A nanobody against a DUF1311 domain-containing protein

The surface covered by this nanobody was a helical face of a DUF1311 domain-containing protein from Sinirhodobacter populi. It comprised a stretch of mixed polar, charged and nonpolar side chains and a neighbouring hydrophobic patch. All structures and binding changes described here were predicted by computer, and none was observed in an experiment.

Target sequence: MERLRWPDCPPAPDPVESCLAQIDRACREIAFCELADVIAGSRITALRKALSHCREEERRDTGAGDLDSRTVEAELASLEQTLPLEQAYRADQRDLAIARLTEAQNRLRGGCTAEAEMNETLKSRVRAALTISAAEMVAISRDRAVARVAQIW

Starting nanobody: QVQLQESGGGLVQAGGSLRLSCAASGSISSIVRMGWYRQAPGKQRELLASISNGGRTPYADSVKDRFTISRDNAKNTVYLQINSLKPEDTAVYYCNSLQEVSPFGFGGYWGQGTQVTVSS

Folding the sequences together gives this model.
């Protein structure tokens, strides 16, 4: 007797793996927010240095090429005016990412009671994910972002 | 390509109120935050309040007990209710929209401004 079998459905995503993926995504979002803030600050620093350079060249009456201090000054002023709005946007994104991290950790804590059924690798990943502090993740991400931007020369 | 049109300014007596409007048109789907600024003569432009797509509304300390920012999504319009007005509030009020143009880059558009004059 030969019967045509329906293809096996793909297994439903493991609730533990789903929570771990959500935690990982939230941490990447936090890291992105910190990097974006550091990059914005480095842009202002670079423009301030360029402005100082342009003014020194004008003082020495040597003439800079295609860029003068008025052009650099206008760009800096424009960026400084919009920066508070950019910072508010990044603060919102950071808060959302932290909330997602906390929510996913709570679901993992509350929904994963069969810990004895998990292999040791998965148990280790769950323990690590539940020990992530949002405040520590922000601080570590900030330090990494500062180091990355400092390597750009 | 976003156009911002402010309205609602005018002359008002101290203690009075105004509601400023900022209607956004054009490529508005990329807007991530809108803000209200003001600029008094001889002073730098300052951010007063902003509103996110999610409805978060931070305020400058100097105005947080008198000003309220709100949004009507159906009209793509952001409002600034300004109460208990003082002569020090006399300024041109500007709307700004912030667009995310790349993961690390923003564009911004300004309205033309609306004059608020508060008489004593």

Residues are numbered sequentially along each chain, without an antibody numbering scheme. In the starting model, CDR3 reached both the target's F32 patch and the stretch from L85 to R90. CDR1 and CDR2 met the target around D92, while framework residues Y37 and L47 lay against target Q81, P84 and L85. Every change below was made in the binder. Each mutant was compared with the parent sequence, meaning the best design up to that point, and replaced it only by outperforming it.

The first mutant was P103E+F104Y, in CDR3. P103 had rested on target F32 and made a backbone hydrogen bond to R90, while F104 covered target F32, L35, A36 and I39. The pair underperformed in silico, and the model could not place the binder reliably. A charge and a hydroxyl beside a hydrophobic patch may have been costly to shield from water, though their effects could not be separated.

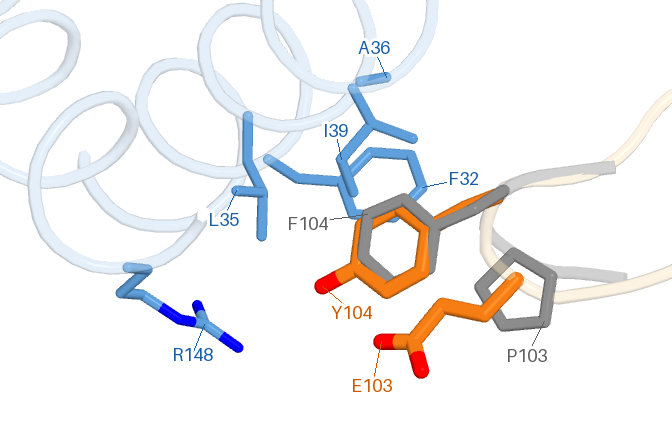
P103E+F104Y near target F32, L35, A36 and I39, with old side chains in gray, new ones in orange and target residues in blue. Each close-up shows one of several predicted models, with close polar atoms joined by dashes; the description keeps to bonds found in a majority of the models.

V32K replaced a CDR1 valine that leaned on target Y89. It performed on a par with the parent sequence in silico. The lysine still touched Y89, probably through the hydrocarbon part of its side chain, although binder E100 lost its hydrogen bond to that tyrosine.

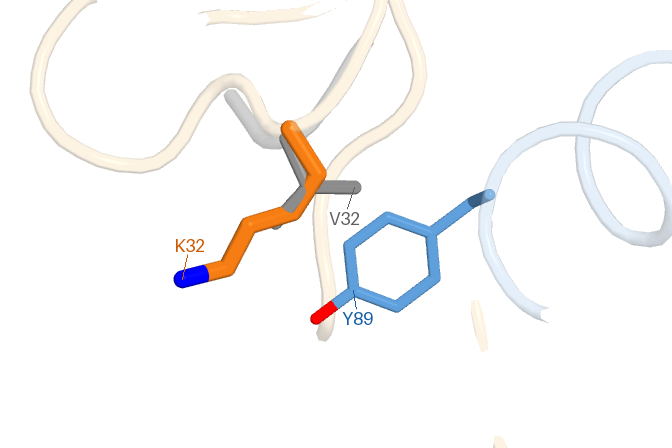
V32K beside target Y89.

S50G+S52P+L98I+F104I altered two loops. In CDR2, S50 had grazed target L85 and A88, and S52 had grazed D92. In CDR3, L98 lay against target L85 and E86, and F104 against the hydrophobic patch. This mutant underperformed by a wide margin in silico, with no dependable binding arrangement. Glycine and proline may have disturbed the CDR2 backbone, or the isoleucines may have fitted poorly.

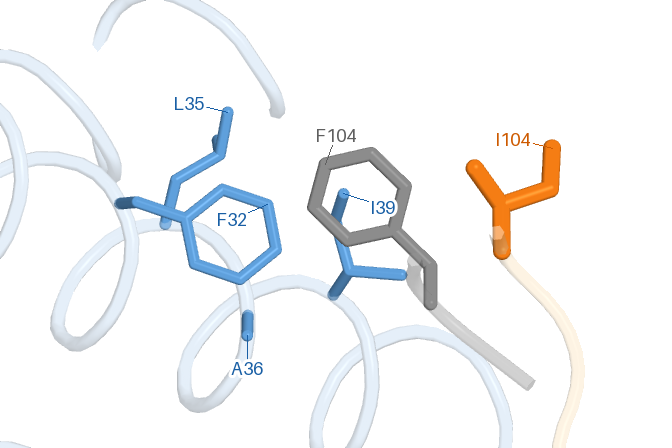
F104I superimposed on the parent complex, with target F32, L35, A36 and I39.

N96D put a charge on a CDR3 residue that contacted target L85. In silico, the result was about level with the parent sequence. The binder adopted a different pose, however, in which D96 only brushed target T131, so the tie did not show that aspartate suited the original site.

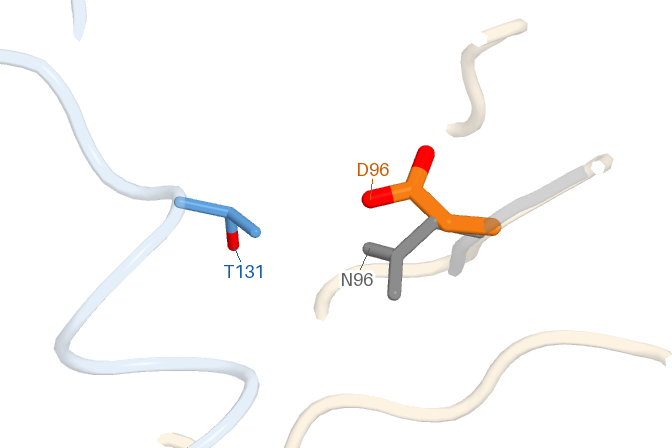
N96D near target T131, with the parent binder superimposed on the mutant's pose.

L98M+P103D changed the leucine against target L85 and E86 and the proline against F32 and R90. It underperformed heavily in silico and gave no trustworthy complex. As in the first mutant, an acid had replaced a proline that may shape the loop, but the methionine could also have contributed.

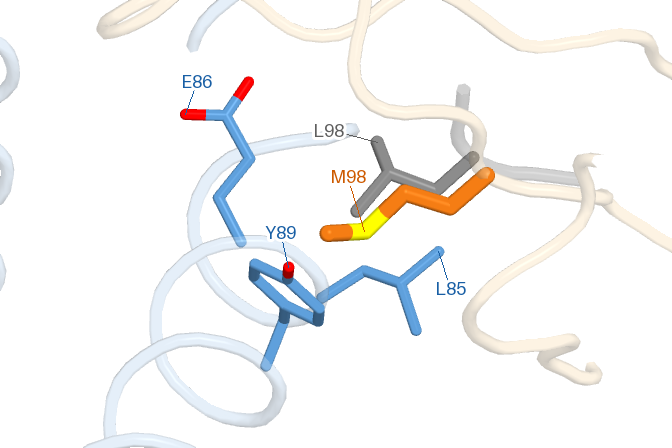
L98M with target L85, E86 and Y89.

R56S removed a CDR2 arginine that formed salt bridges with target D92 and D95. The mutant outperformed the parent sequence in silico and took its place. S56 hydrogen-bonded to D92 through both side chain and backbone, and binder S52 gained a hydrogen bond to the same aspartate. Exposed salt bridges often yield little, because they compete with water and immobilize a flexible side chain, so compact hydrogen bonds were plausibly the better bargain.

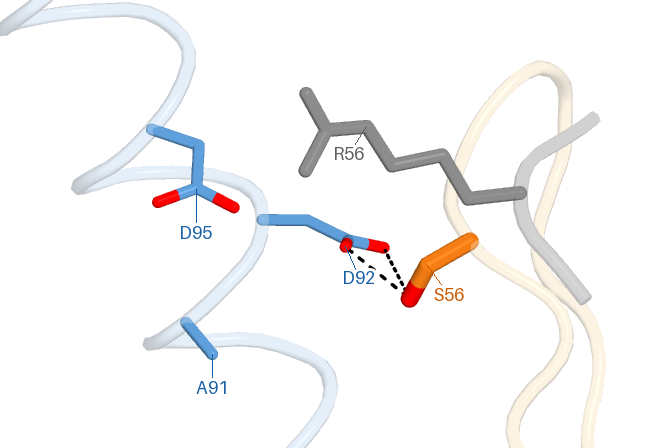
R56S with target A91, D92 and D95.

In R33K+G55D, the CDR1 arginine had lain along target L85 and A88 and formed a salt bridge with D92, which G55 in CDR2 barely reached. Marked underperformance followed in silico, and the binding mode was uncertain. Lysine may not have reproduced arginine's broad contacts, or the new aspartate may have repelled target D92.

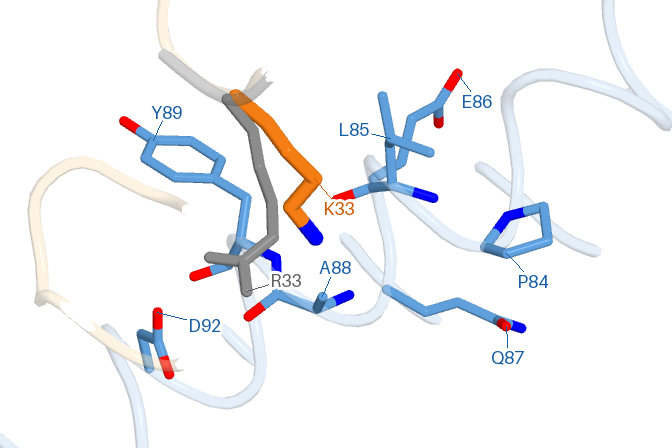
R33K superimposed on the parent complex, with target L85, A88, Y89 and D92.

E100Q+G108H changed two CDR3 positions. E100 had a hydrogen bond to target Y89 and a salt bridge with R90, whereas G108 had no consistent contact. Together they outperformed the parent sequence in silico, and both were carried forward. Q100 gave up the salt bridge but kept the hydrogen bond and lay against Y89. H108 reached target T82, L85 and E86, hydrogen-bonding to the last. Binder R45 also met target Q81 and binder L98 met Y89, while Y37 lost contact with L85. The added surface and the removal of an acid near target E86 were both plausible benefits, and neither change was tested alone.

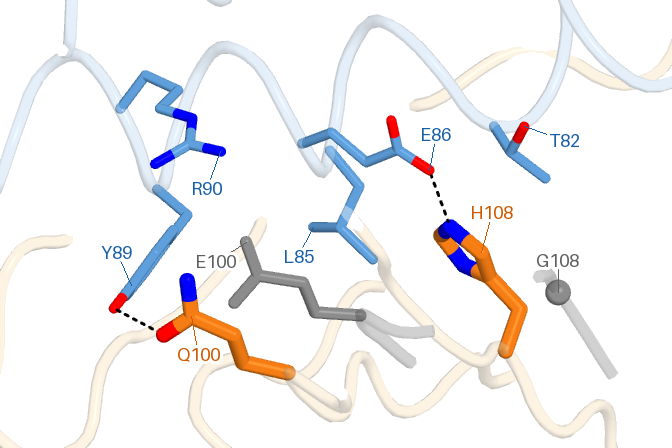
E100Q+G108H with target T82, L85, E86, Y89 and R90.

S50G+P103F replaced the serine at the fringe of target L85 and A88 and the proline beside F32. In silico it underperformed severely, leaving the model unsure where the binder sat. If position 103 was responsible, hydrophobicity alone could not substitute for proline's ring, but S50G had also appeared in an earlier poor mutant.

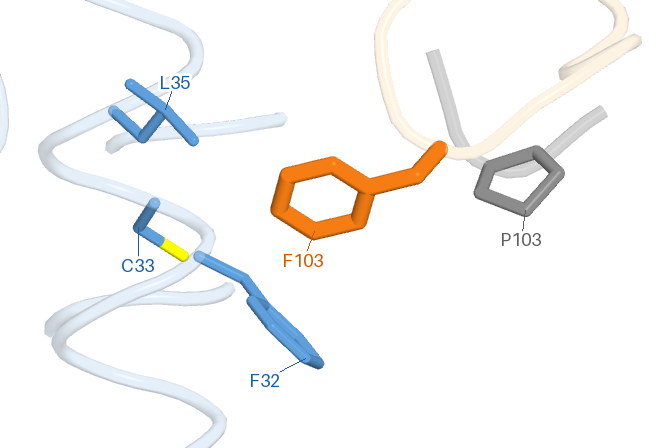
P103F with target F32, C33 and L35.

F104M exchanged the ring covering target F32, L35, A36 and I39 for a flexible nonpolar chain. It roughly matched the parent sequence in silico and was not retained. Methionine reached the same residues, suggesting that the patch did not require an aromatic partner.

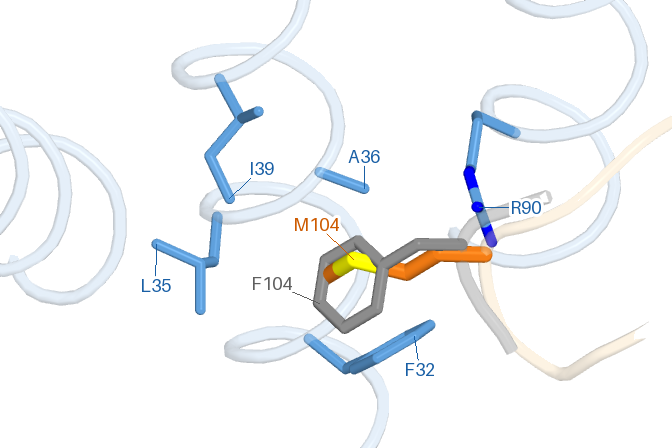
F104M with target F32, L35, A36 and I39.

S56T+F104V altered the serine bonded to target D92 and the phenylalanine on the patch. This pair also left performance in silico essentially unchanged. T56 preserved the hydrogen bond and added some packing against D92, while the short V104 reached only target F32. Full coverage of the patch was apparently dispensable here, unless the threonine offset a loss.

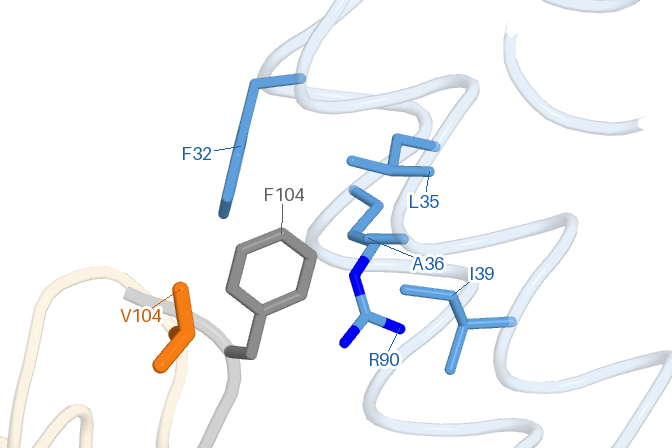
F104V with target F32, L35, A36 and I39.

I28T+Q99I+F104M+G107S combined the methionine at the patch with changes at three positions lacking stable target contacts, one in CDR1 and two in CDR3. It outperformed the parent sequence in silico, so all four changes were kept. M104 covered what phenylalanine had, and the other three still made no lasting contact. Since F104M alone had been neutral, the gain probably involved at least one of those three, perhaps through loop conformation. The contacts did not explain it.

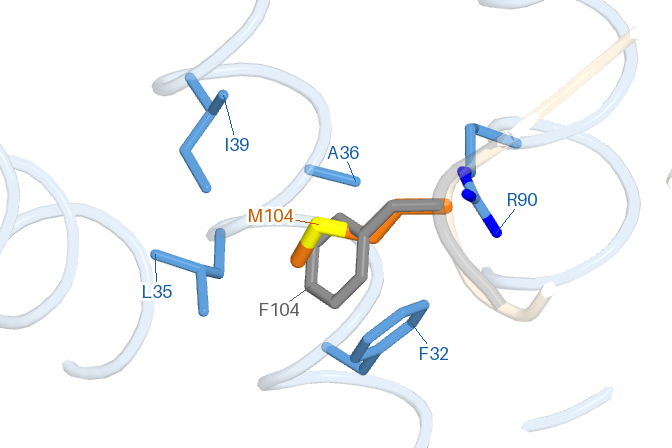
F104M, from the four-change mutant, with target F32, L35, A36 and I39.

R33K+G35T+P58T+F106G changed the arginine against target L85, A88 and D92, two residues that skimmed L85 and A88 respectively, and the CDR3 phenylalanine spanning target E86, Y89 and R90. The mutant underperformed greatly in silico. In a shifted pose, K33 formed salt bridges with target D92 and D95, both threonines lacked steady contacts, and G106 scarcely met target L96. Losing the large ring was a likely cause, though not an isolated one.

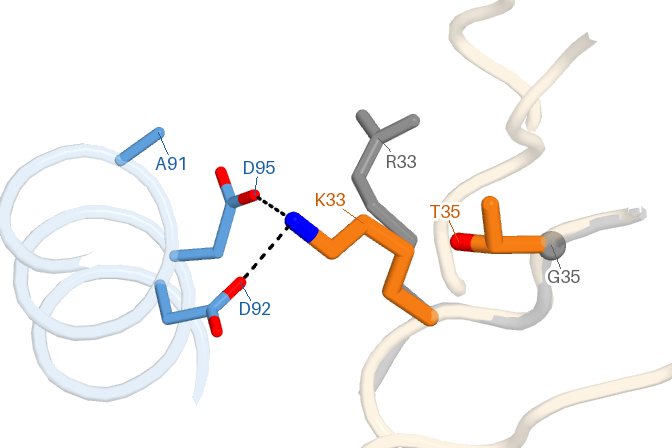
R33K+G35T near target A91, D92 and D95, with the parent binder superimposed on the mutant's pose.

G35Y+F106N again changed the glycine near target L85 and the ring across E86, Y89 and R90. It too underperformed badly in silico, and no credible pose emerged. Tyrosine may have crowded the interface, and the small, polar asparagine was unlikely to replace phenylalanine's packing.

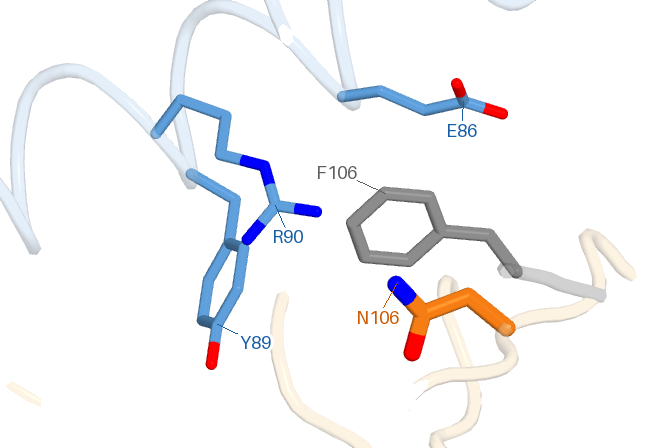
F106N superimposed on the parent complex, with target E86, Y89 and R90.

M104Y+H108F replaced the methionine on the patch and the histidine against target T82, L85 and E86. Here the parent sequence far outperformed the mutant in silico. Y104 touched only target F32, F108 lost L85 and the hydrogen bond to E86, and binder P103 lost its backbone bond to R90. Valine's similarly limited coverage had been tolerated, so the likelier causes were a loop displaced by tyrosine or the missing polar contact at 108.

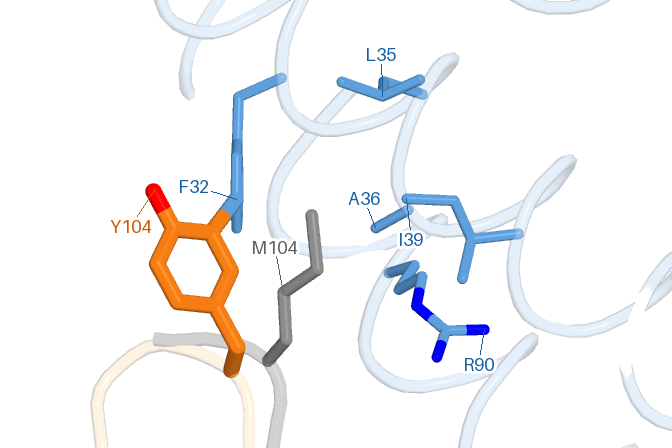
M104Y with target F32, L35, A36, I39 and R90.

S50N+P58R lengthened two CDR2 residues that lightly touched target A88 and, for S50, L85 as well. It neither outperformed nor underperformed the parent sequence in silico. N50 settled against L85, R58 contacted A88 and formed salt bridges with D92 and D95, and binder R33 gained contact with Y89. As at position 56, salt bridges to these aspartates seemed to be worth little.

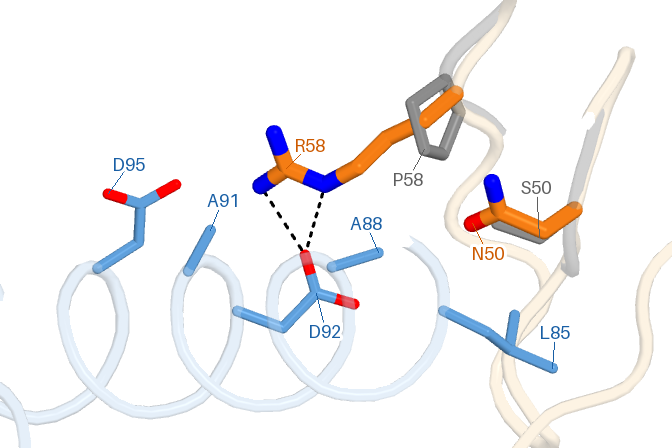
S50N+P58R with target L85, A88, D92 and D95.

S52Y+N96A+L98V+Q100L changed a serine by then only marginally touching target D92, the asparagine on L85, the leucine on L85, E86 and Y89, and the glutamine bonded to Y89. It underperformed drastically in silico, without a reliable placement. Reduced packing, a lost hydrogen bond and added bulk near D92 could each have contributed.

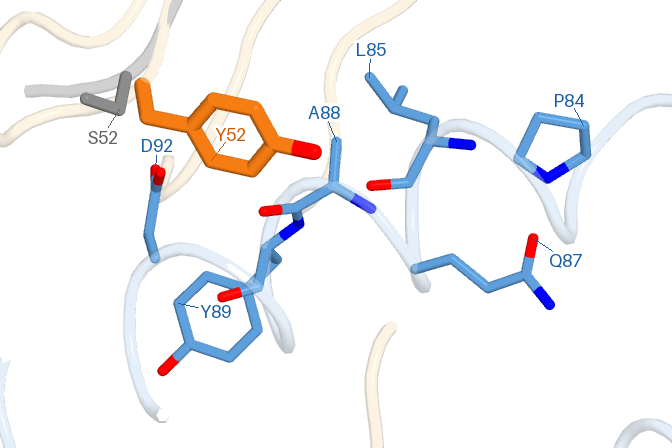
S52Y superimposed on the parent complex, with target A88, Y89 and D92.

The best design overall carried I28T+R56S+Q99I+E100Q+F104M+G107S+G108H. It far outperformed the starting nanobody in silico, although its interface was predicted with only moderate confidence.

Final sequence: QVQLQESGGGLVQAGGSLRLSCAASGSTSSIVRMGWYRQAPGKQRELLASISNGGSTPYADSVKDRFTISRDNAKNTVYLQINSLKPEDTAVYYCNSLIQVSPMGFSHYWGQGTQVTVSS

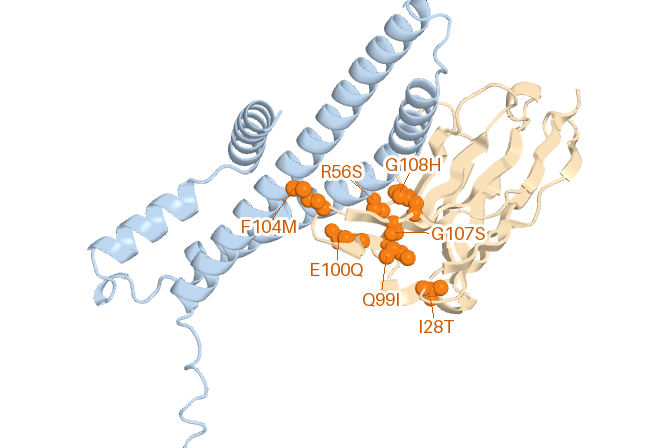
The final complex, with the target in pale blue, the binder in pale orange and side chains differing from the start as orange spheres.

The predictions favored a binder that enclosed target L85 and Y89, using V32, R33, L47, N96, L98 and the aromatic F106. At target F32 they favored P103 followed by a nonpolar residue at 104, with methionine and phenylalanine comparable. The polar edges were best served by hydrogen-bonding side chains: a small hydroxyl at 56 for target D92, glutamine at 100 for Y89 and histidine at 108 for E86. Extra salt bridges to target D92 and D95 brought no predicted advantage. The predictions argued against tyrosine at 104 and against replacing binder R33, G35, L98, P103 or F106, with the caution that each of these was tested only alongside other changes.